Target, an ASCH domain-containing protein: METLPKFALSIRQPWAWCIVNLGKDIENRDWPTRFRGPVCIHASKGVTRDEYEDCLATVHAISRTRPFPQGGVFPERDELQRGGIVATAEIVNCVDSSSSPWFFGRYGFVLRNVQPVKFIPVKGALSFFEWRKNLVEAGP

Starting nanobody binder, numbered sequentially along the chain: QLQLVESGGGLVQAGGSMRLSCAASGSIINAGMGWHRQAPGKQRELVAAIFNDLTYYDDSVKGRFTISRDNTKNTVYLQMNSLKVEDTAVYYCARLAFGSSGYAYWGQGTQVTVSS

Structure prediction before any mutation:
């Protein structure tokens, strides 16, 4: 595999799954960024029942007006990959308004070129972080 | 820190109507907002949500409940018509979770009791 991006961004499940599988093109945040370019998508470790149900409701509402052509079965909460890198993407913009049905934060990081990767377990961190520094040493 | 305060709950006869309000301490423009409820002995469940032009309703309330918001007043409403005894619950207003912050802001809840 080619060298993965240096920086990662932690995204809670099931929203990270939606980025990879449903074409979710906005990562919602309460803070803006000037970061642009390639980034690893890190699926955060935690997911609550309420977060899972809120995401499912969002997906159902969007699917009524925009069918998902890849339309897989929405995963059960215990089937979601968590606590590691699941994909790469490119951040191409940071917006405070968008017509995307996935935009419902104060700011949205616009994502392009999402590519799934083999899961890499690694601890997350706040903001954009150098994920290789958080790897657990497995030995030589 | 966003604070959410619900109001409008109380006692109502079956078949009646009630409107719940959720006042937010800050802007809810663009925010996904929802109403959850928890009946005695049951898990909390999402009842209705609004985000941008889209709405979601649980099948048990579809056609009877309407969620709306007034962004100039930072307030979300739940209009409940044709109330049934099984609608009895504590109703919570919440901001839907998103991003790595992953948090939803919750109100303290307002009791709705539907009597026969």
């Amino acid at each position: 595999m080619e060298t993965l991006p240096k920086f990662a961004l932690s995204i809670r499940q099931p929203w990270a799954w939606c980025i990879v599988n449903l074409g979710k093109d906005i990562e919602n945040r309460d803070w803006p960024t000037r970061f642009r370019g390639p980034v690893c998508i890190h699926a955060s470790k935690g997911v609550t029942r309420d977060e899972y149900e809120d995401c499912l409701a969002t997906v159902h509402a969007i699917s009524r007006t925009r069918p998902f052509p890849q339309g897989g079965v929405f995963p059960e909460r215990d089937e979601l990959q968590r606590g590691g890198i699941v994909a790469t993407a490119e951040i191409v913009n940071c917006v405070d308004s968008s017509s995307s049905p996935w935009f419902f934060g104060r700011y949205g990081f616009v994502l392009r070129n999402v590519q799934p990767v083999k899961f890499i377990p690694v601890k997350g961190a706040l903001s954009f972080f150098e994920w290789r520094k958080n790897l657990v040493e497995a030995g030589p | 820190q966003l604070q959410l305060v619900e109001s409008g709950g109380g006692l109502v006869q079956a078949g009646g109507s009630m409107r719940l309000s959720c006042a937010a301490s800050g802007s809810i423009i663009n925010a996904g907002m929802g109403w959850h409820r928890q009946a005695p002995g049951k898990q909390r469940e999402l009842v209705a949500a609004i985000f941008n032009d889209l709405t979601y309703y649980d099948d048990s309330v579809k056609g009877r409940f309407t969620i709306s918001r007034d962004n100039t007043k930072n307030t979300v409403y739940l209009q409940m018509n044709s109330l049934k005894v099984e609608d009895t619950a504590v109703y919570y207003c919440a901001r839907l979770a998103f991003g790595s912050s992953g948090y939803a802001y919750w109100g303290q809840g307002t009791q709705v009791t539907v009597s026969s």

All structures and binding effects here are computed predictions that experiments would have to confirm.

## Variant 1: L54R

L54R was predicted to be severely damaging. Leu54 in the binder's CDR2 had rested against target Ile62, and arginine left no reliable binding pose. A charged side chain probably suited this hydrophobic contact poorly.

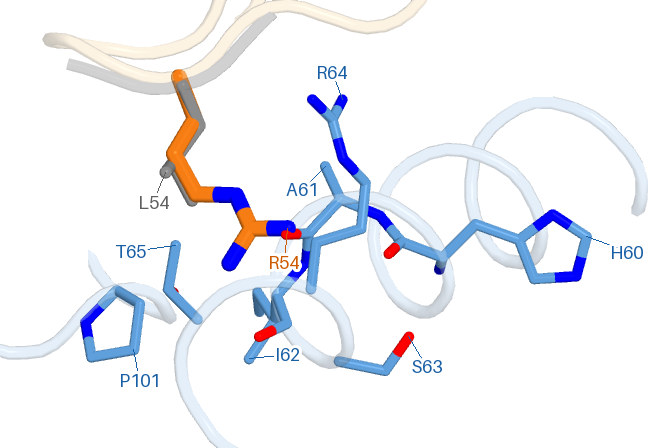
L54R overlaid on the earlier pose near target Ile62 and Arg64, with the old side chain gray, the new orange and target residues blue. Throughout, dashed lines are the polar contacts of just the one model drawn; the description keeps to bonds found in a majority of the models.

## Variant 2: F51M+S100G

With F51M+S100G, computed binding went up, and both swaps were kept. In CDR2, Met51 still touched target Thr58 but no longer Ala61. In CDR3, Gly100 traded serine's contacts with target Ser10 and Arg29 for a backbone hydrogen bond to Glu27, while binder Ala97 gained one to target Asp54. Glycine may have let the loop settle, but neither swap was tested alone.

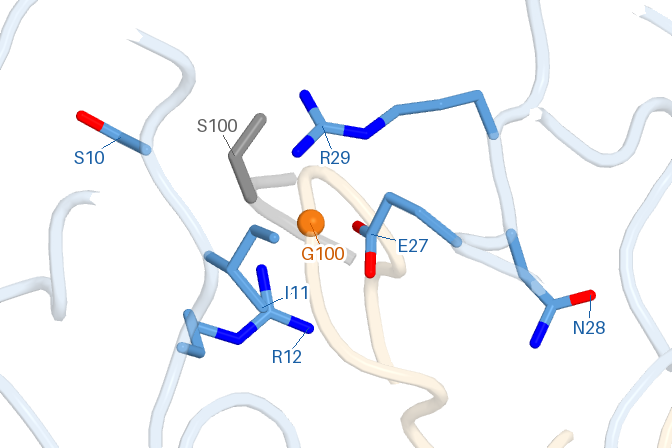
S100G near target Ser10, Glu27 and Arg29.

## Variant 3: T55V+Y56T

T55V+Y56T made the nanobody far less likely to bind, by the model. The backbone of binder Thr55 had hydrogen-bonded to target Arg64, and binder Tyr56 had lain against target Ala57. No dependable pose remained, possibly because threonine could not replace the aromatic ring.

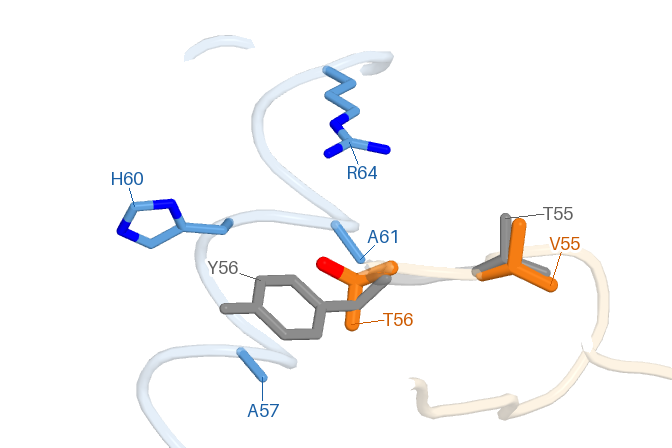
T55V+Y56T overlaid on the earlier pose near target Ala57 and Arg64.

## Variant 4: L96R

Computed binding went down with L96R. In CDR3, leucine had packed against target Asp54, whereas arginine formed a salt bridge with it, hydrogen-bonded to Thr58 and touched Phe104. However, the binder shifted, losing its Ala97 contacts and its Arg95 salt bridge to target Asp30. These losses apparently outweighed the local gains.

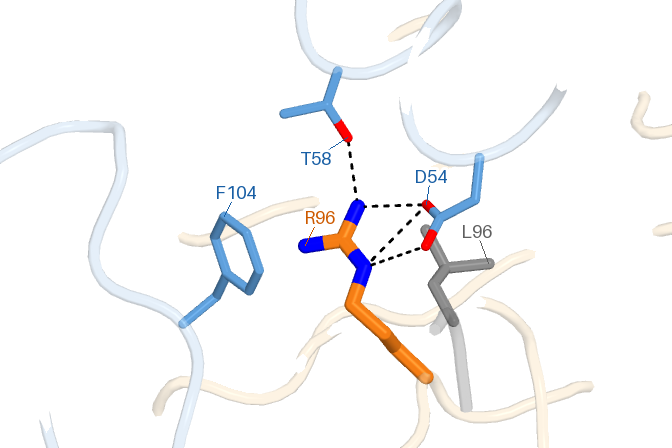
L96R with target Asp54, Thr58 and Phe104.

## Variant 5: A97D

A97D was predicted to be damaging. Binder Asp97 kept alanine's contacts and added a backbone hydrogen bond to target Trp15, but its negative charge sat near target Glu51, suggesting repulsion. Binder Gly100 also lost its bond to target Glu27.

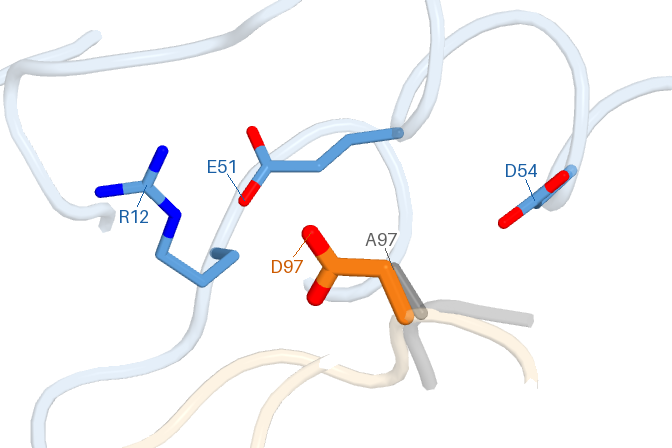
A97D beside target Glu51 and Asp54.

## Variant 6: A104K

A104K was predicted to be advantageous and joined F51M+S100G in the best design so far. Ala104 in CDR3 had made no steady contact, whereas lysine reached target Asp50 and formed a salt bridge with Asp54. Its length and positive charge plausibly suited this acidic helix.

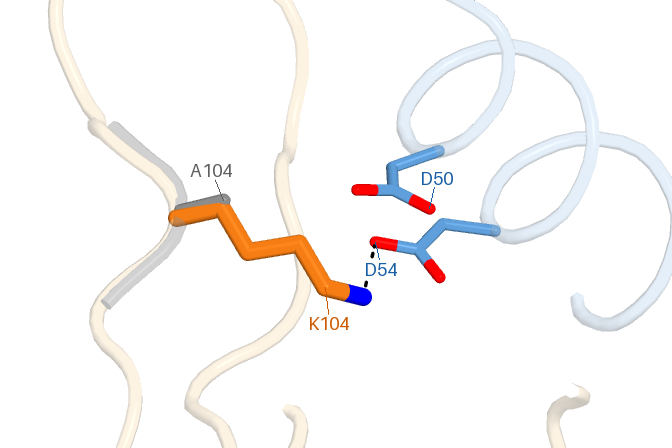
A104K with target Asp50 and Asp54.

## Variant 7: I29K+A97E+G99P

Computed binding fell steeply with I29K+A97E+G99P. Position 29 in CDR1 made no steady contact before or after. Binder Glu97 brought negative charge near target Glu51 and Asp54, while binder Pro99 touched target Trp15 but lost glycine's backbone bond to Arg12. The pose shifted and other CDR3 contacts broke, perhaps through both repulsion and loop stiffening.

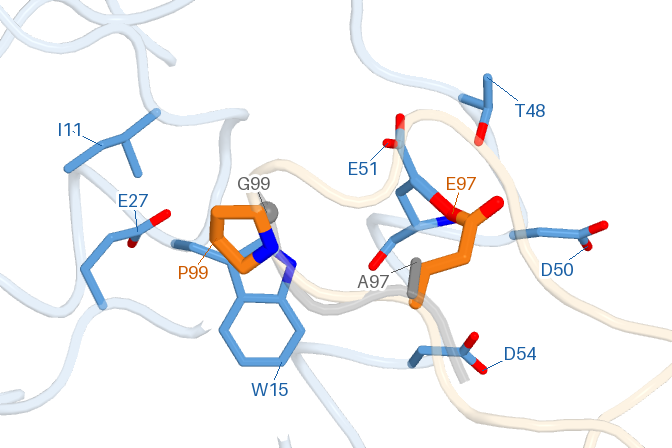
A97E+G99P near target Trp15, Glu51 and Asp54.

## Variant 8: A31Y+Y56Q

The A31Y+Y56Q variant was much less likely to bind, by the model, and could not be placed reliably. Binder Ala31 had only grazed target Phe104, while binder Tyr56 had contacted target Ala57. Removing that tyrosine was again a possible cause, as was the added bulk in CDR1.

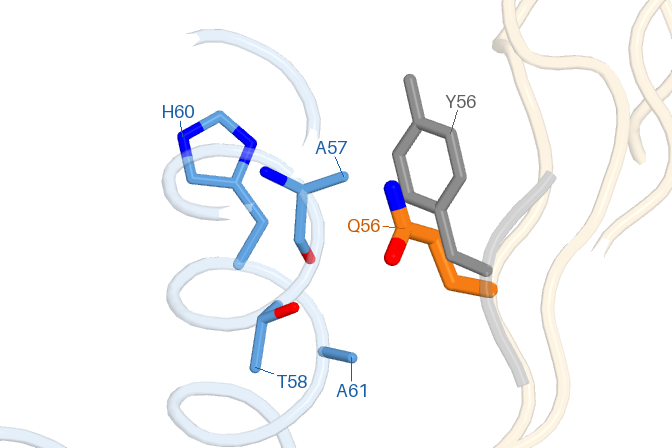
Y56Q near target Ala57 and His60.

## Variant 9: G32F+S101Y

G32F+S101Y was predicted to be strongly damaging. Both binder positions had made only marginal contact. Phe32 now met target Ala57 and Thr58, and Tyr101 met target Arg29, but binder Asn30, Arg95 and Ala97 each lost a contact. The new rings may have displaced their neighbors.

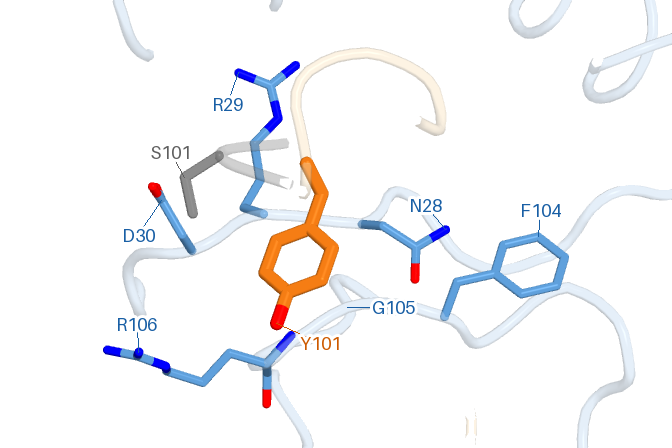
S101Y near target Arg29 and Asp30, with the old binder overlaid on the new pose.

## Variant 10: N52D+G100R+K104S

N52D+G100R+K104S sent computed binding sharply down and left no credible pose. Binder Asn52 and Gly100 had hydrogen-bonded to target Phe103 and Glu27, respectively, and binder Lys104 had paired with target Asp54. Losing that lysine probably contributed, though the three effects could not be separated.

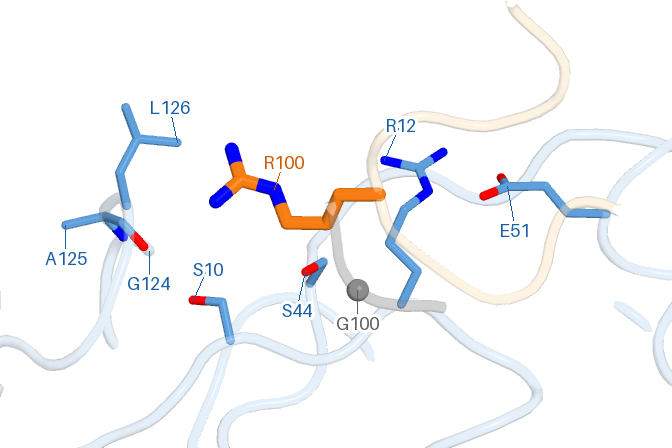
G100R overlaid on the earlier pose near target Ser10, Arg12 and Glu51.

## Variant 11: L96R

L96R, now alongside binder Lys104, was predicted to be highly damaging. Arginine again went beyond leucine's packing on target Asp54, forming a salt bridge there and reaching Thr58 and Phe104. The pose moved again, and gains at binder Phe98 and Ser101 apparently could not offset losses at Asn30, Arg95 and Ala97.

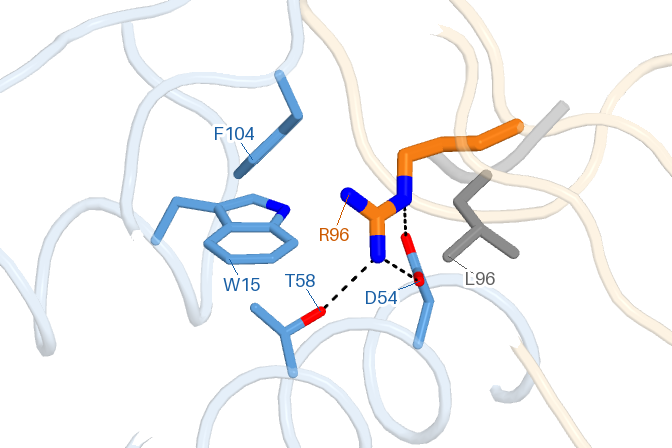
L96R among target Trp15, Asp54, Thr58 and Phe104.

## Variant 12: L96R+S101Y

L96R+S101Y left computed binding about level with the best design so far and was not kept. Binder Arg96 bonded to target Asp54 and Thr58. In a shifted pose, binder Tyr101 replaced serine's faint contact with packing or hydrogen bonds to target Trp15, Lys24, Glu27, Asn28 and Phe104, although framework contacts with target Arg49 and Asp50 were lost. Comparison with variant 11 suggested that tyrosine compensated for the arginine.

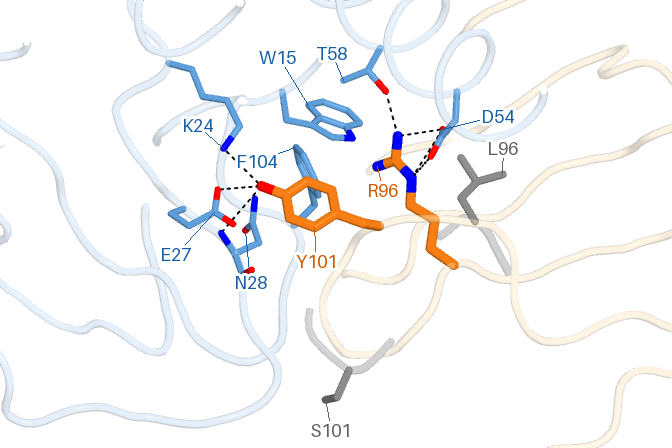
L96R+S101Y near target Trp15, Glu27 and Asp54, with the old binder overlaid on the new pose.

## Variant 13: A97G

By the model, A97G made binding far less likely. Binder Ala97 had touched target Glu51 and hydrogen-bonded through its backbone to Asp54, but glycine gave no trustworthy pose. The methyl group may have supplied both packing and backbone restraint.

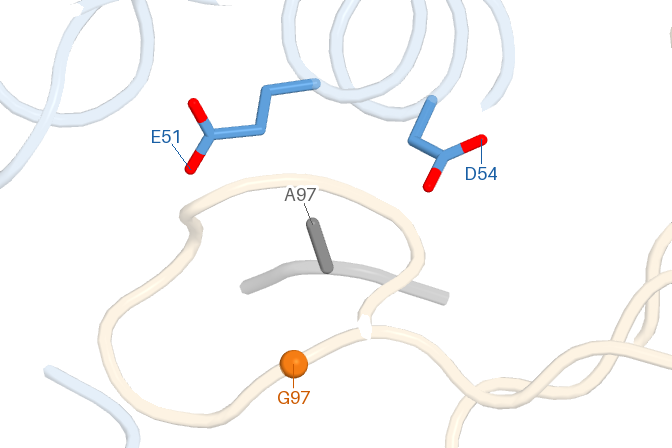
A97G overlaid on the earlier pose beside target Glu51 and Asp54.

## Variant 14: I29L+F98I+G99V

I29L+F98I+G99V was predicted to be tolerated, with little net change, and was not adopted. Binder Leu29 made no steady contact. Binder Val99 took over the packing that Phe98 had provided against target Asn28, Arg29, Phe104 and Gly105, while binder Ile98 met target Trp15, Asp54 and Phe104. Covering this patch seemed to matter more than which residue covered it.

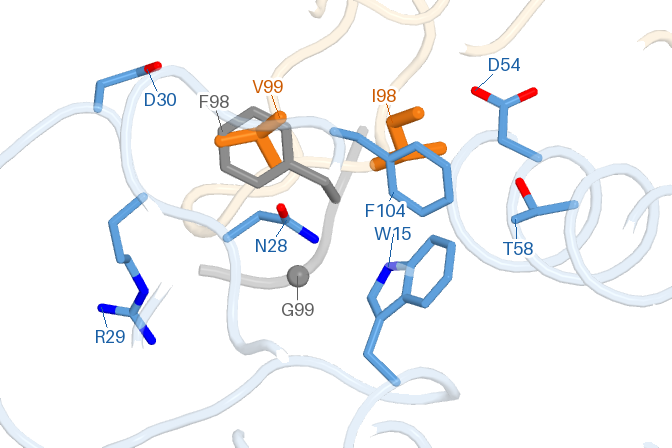
F98I+G99V near target Trp15, Asn28, Arg29 and Phe104.

## Variant 15: A97H+F98I+G100T

Computed binding went down with A97H+F98I+G100T. Binder His97 added contact with target Asp50, and binder Thr100 bonded to target Arg29 instead of Glu27. Of the target patch under the former Phe98, isoleucine retained only Phe104. With no valine beside it to fill in, reduced coverage was one plausible cause.

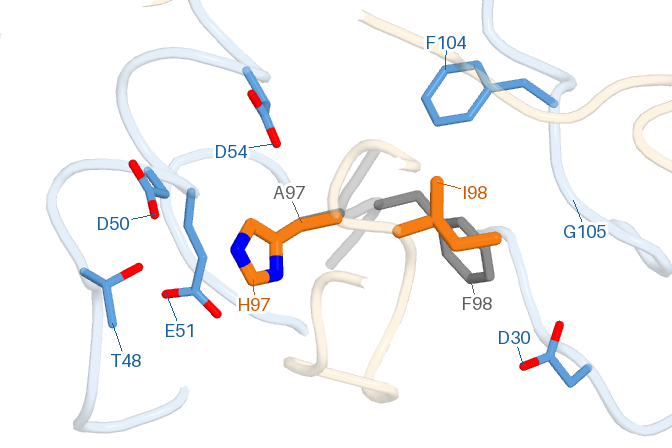
A97H+F98I near target Asp50, Glu51, Asp54 and Phe104.

## Variant 16: N52S

N52S left computed binding essentially unchanged and was not carried forward. Binder Asn52 had hydrogen-bonded to the backbone of target Phe103, whereas the shorter serine made no lasting contact. That bond therefore appeared dispensable.

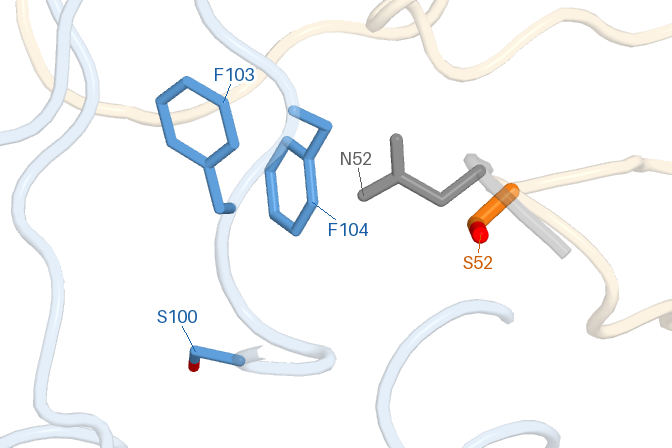
N52S near target Phe103 and Phe104.

## Variant 17: G32F+D53E+L96R

G32F+D53E+L96R was more likely to bind, by the model, and became the best design so far. Binder Phe32 packed against target Asp54 and Phe104, where glycine had only brushed the latter, and binder position 53 still made no steady contact. Binder Arg96 now formed salt bridges with target Asp50, Glu51 and Asp54, without the Thr58 bond of earlier arginine variants.

Binder Phe98 gained backbone bonds to target Asp30, while binder Arg44 and Arg95 lost their salt bridges. The new ring may have steered Arg96 toward the acidic cluster, but no single swap could be credited.

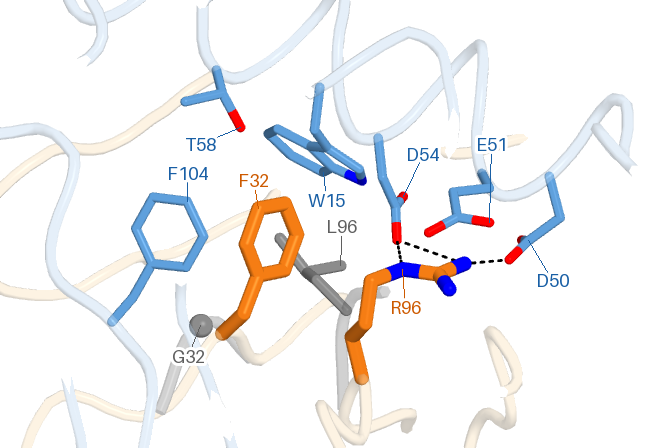
G32F+L96R with target Asp50, Glu51, Asp54 and Phe104.

## Variant 18: Y56F

Y56F was predicted to be severely damaging. Binder Tyr56 had rested against target Ala57 and His60, and removing only its hydroxyl left no reliable pose. Those packing contacts did not explain so large an effect.

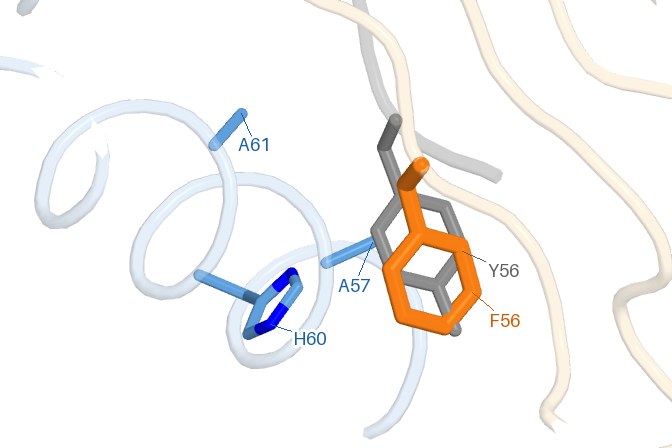
Y56F overlaid on the earlier pose near target Ala57, His60 and Ala61.

## Final design and target preferences

The best design overall was variant 17, which carried G32F+F51M+D53E+L96R+S100G+A104K. By the model, it was far more likely to bind than the starting nanobody, and its interface was confidently predicted.

Final sequence: QLQLVESGGGLVQAGGSMRLSCAASGSIINAFMGWHRQAPGKQRELVAAIMNELTYYDDSVKGRFTISRDNTKNTVYLQMNSLKVEDTAVYYCARRAFGGSGYKYWGQGTQVTVSS

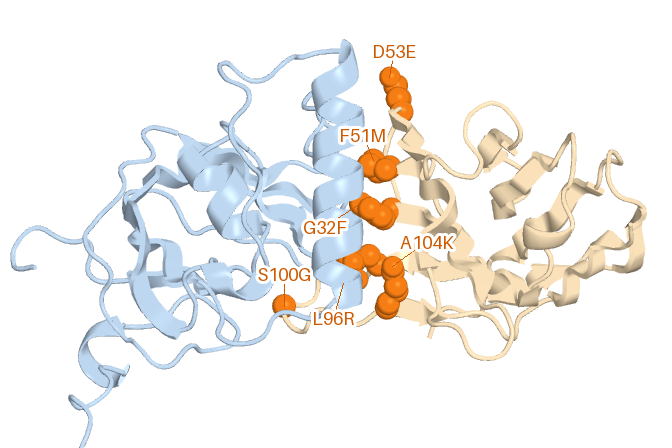
The final complex, with the target pale blue, the binder pale orange and side chains that differ from the start as orange spheres.

The predictions favored long, positive side chains facing target Asp50, Glu51 and Asp54. Binder Lys104 helped on its own, whereas Arg96 was damaging alone and featured in a gain only with Phe32 and Glu53. They also favored hydrophobic cover around target Phe104, supplied by binder Phe32, Met51 and Phe98. Along the target helix from Ala57 to Ile62, the preferred binder residues remained Leu54 and Tyr56, while binder position 52 accepted a smaller side chain.

In the binder, the predictions argued against arginine at 54, replacing Tyr56, and acidic residues or glycine at 97, where alanine fared best. They also cautioned against judging a swap by its new contacts alone, since these often came at the expense of others.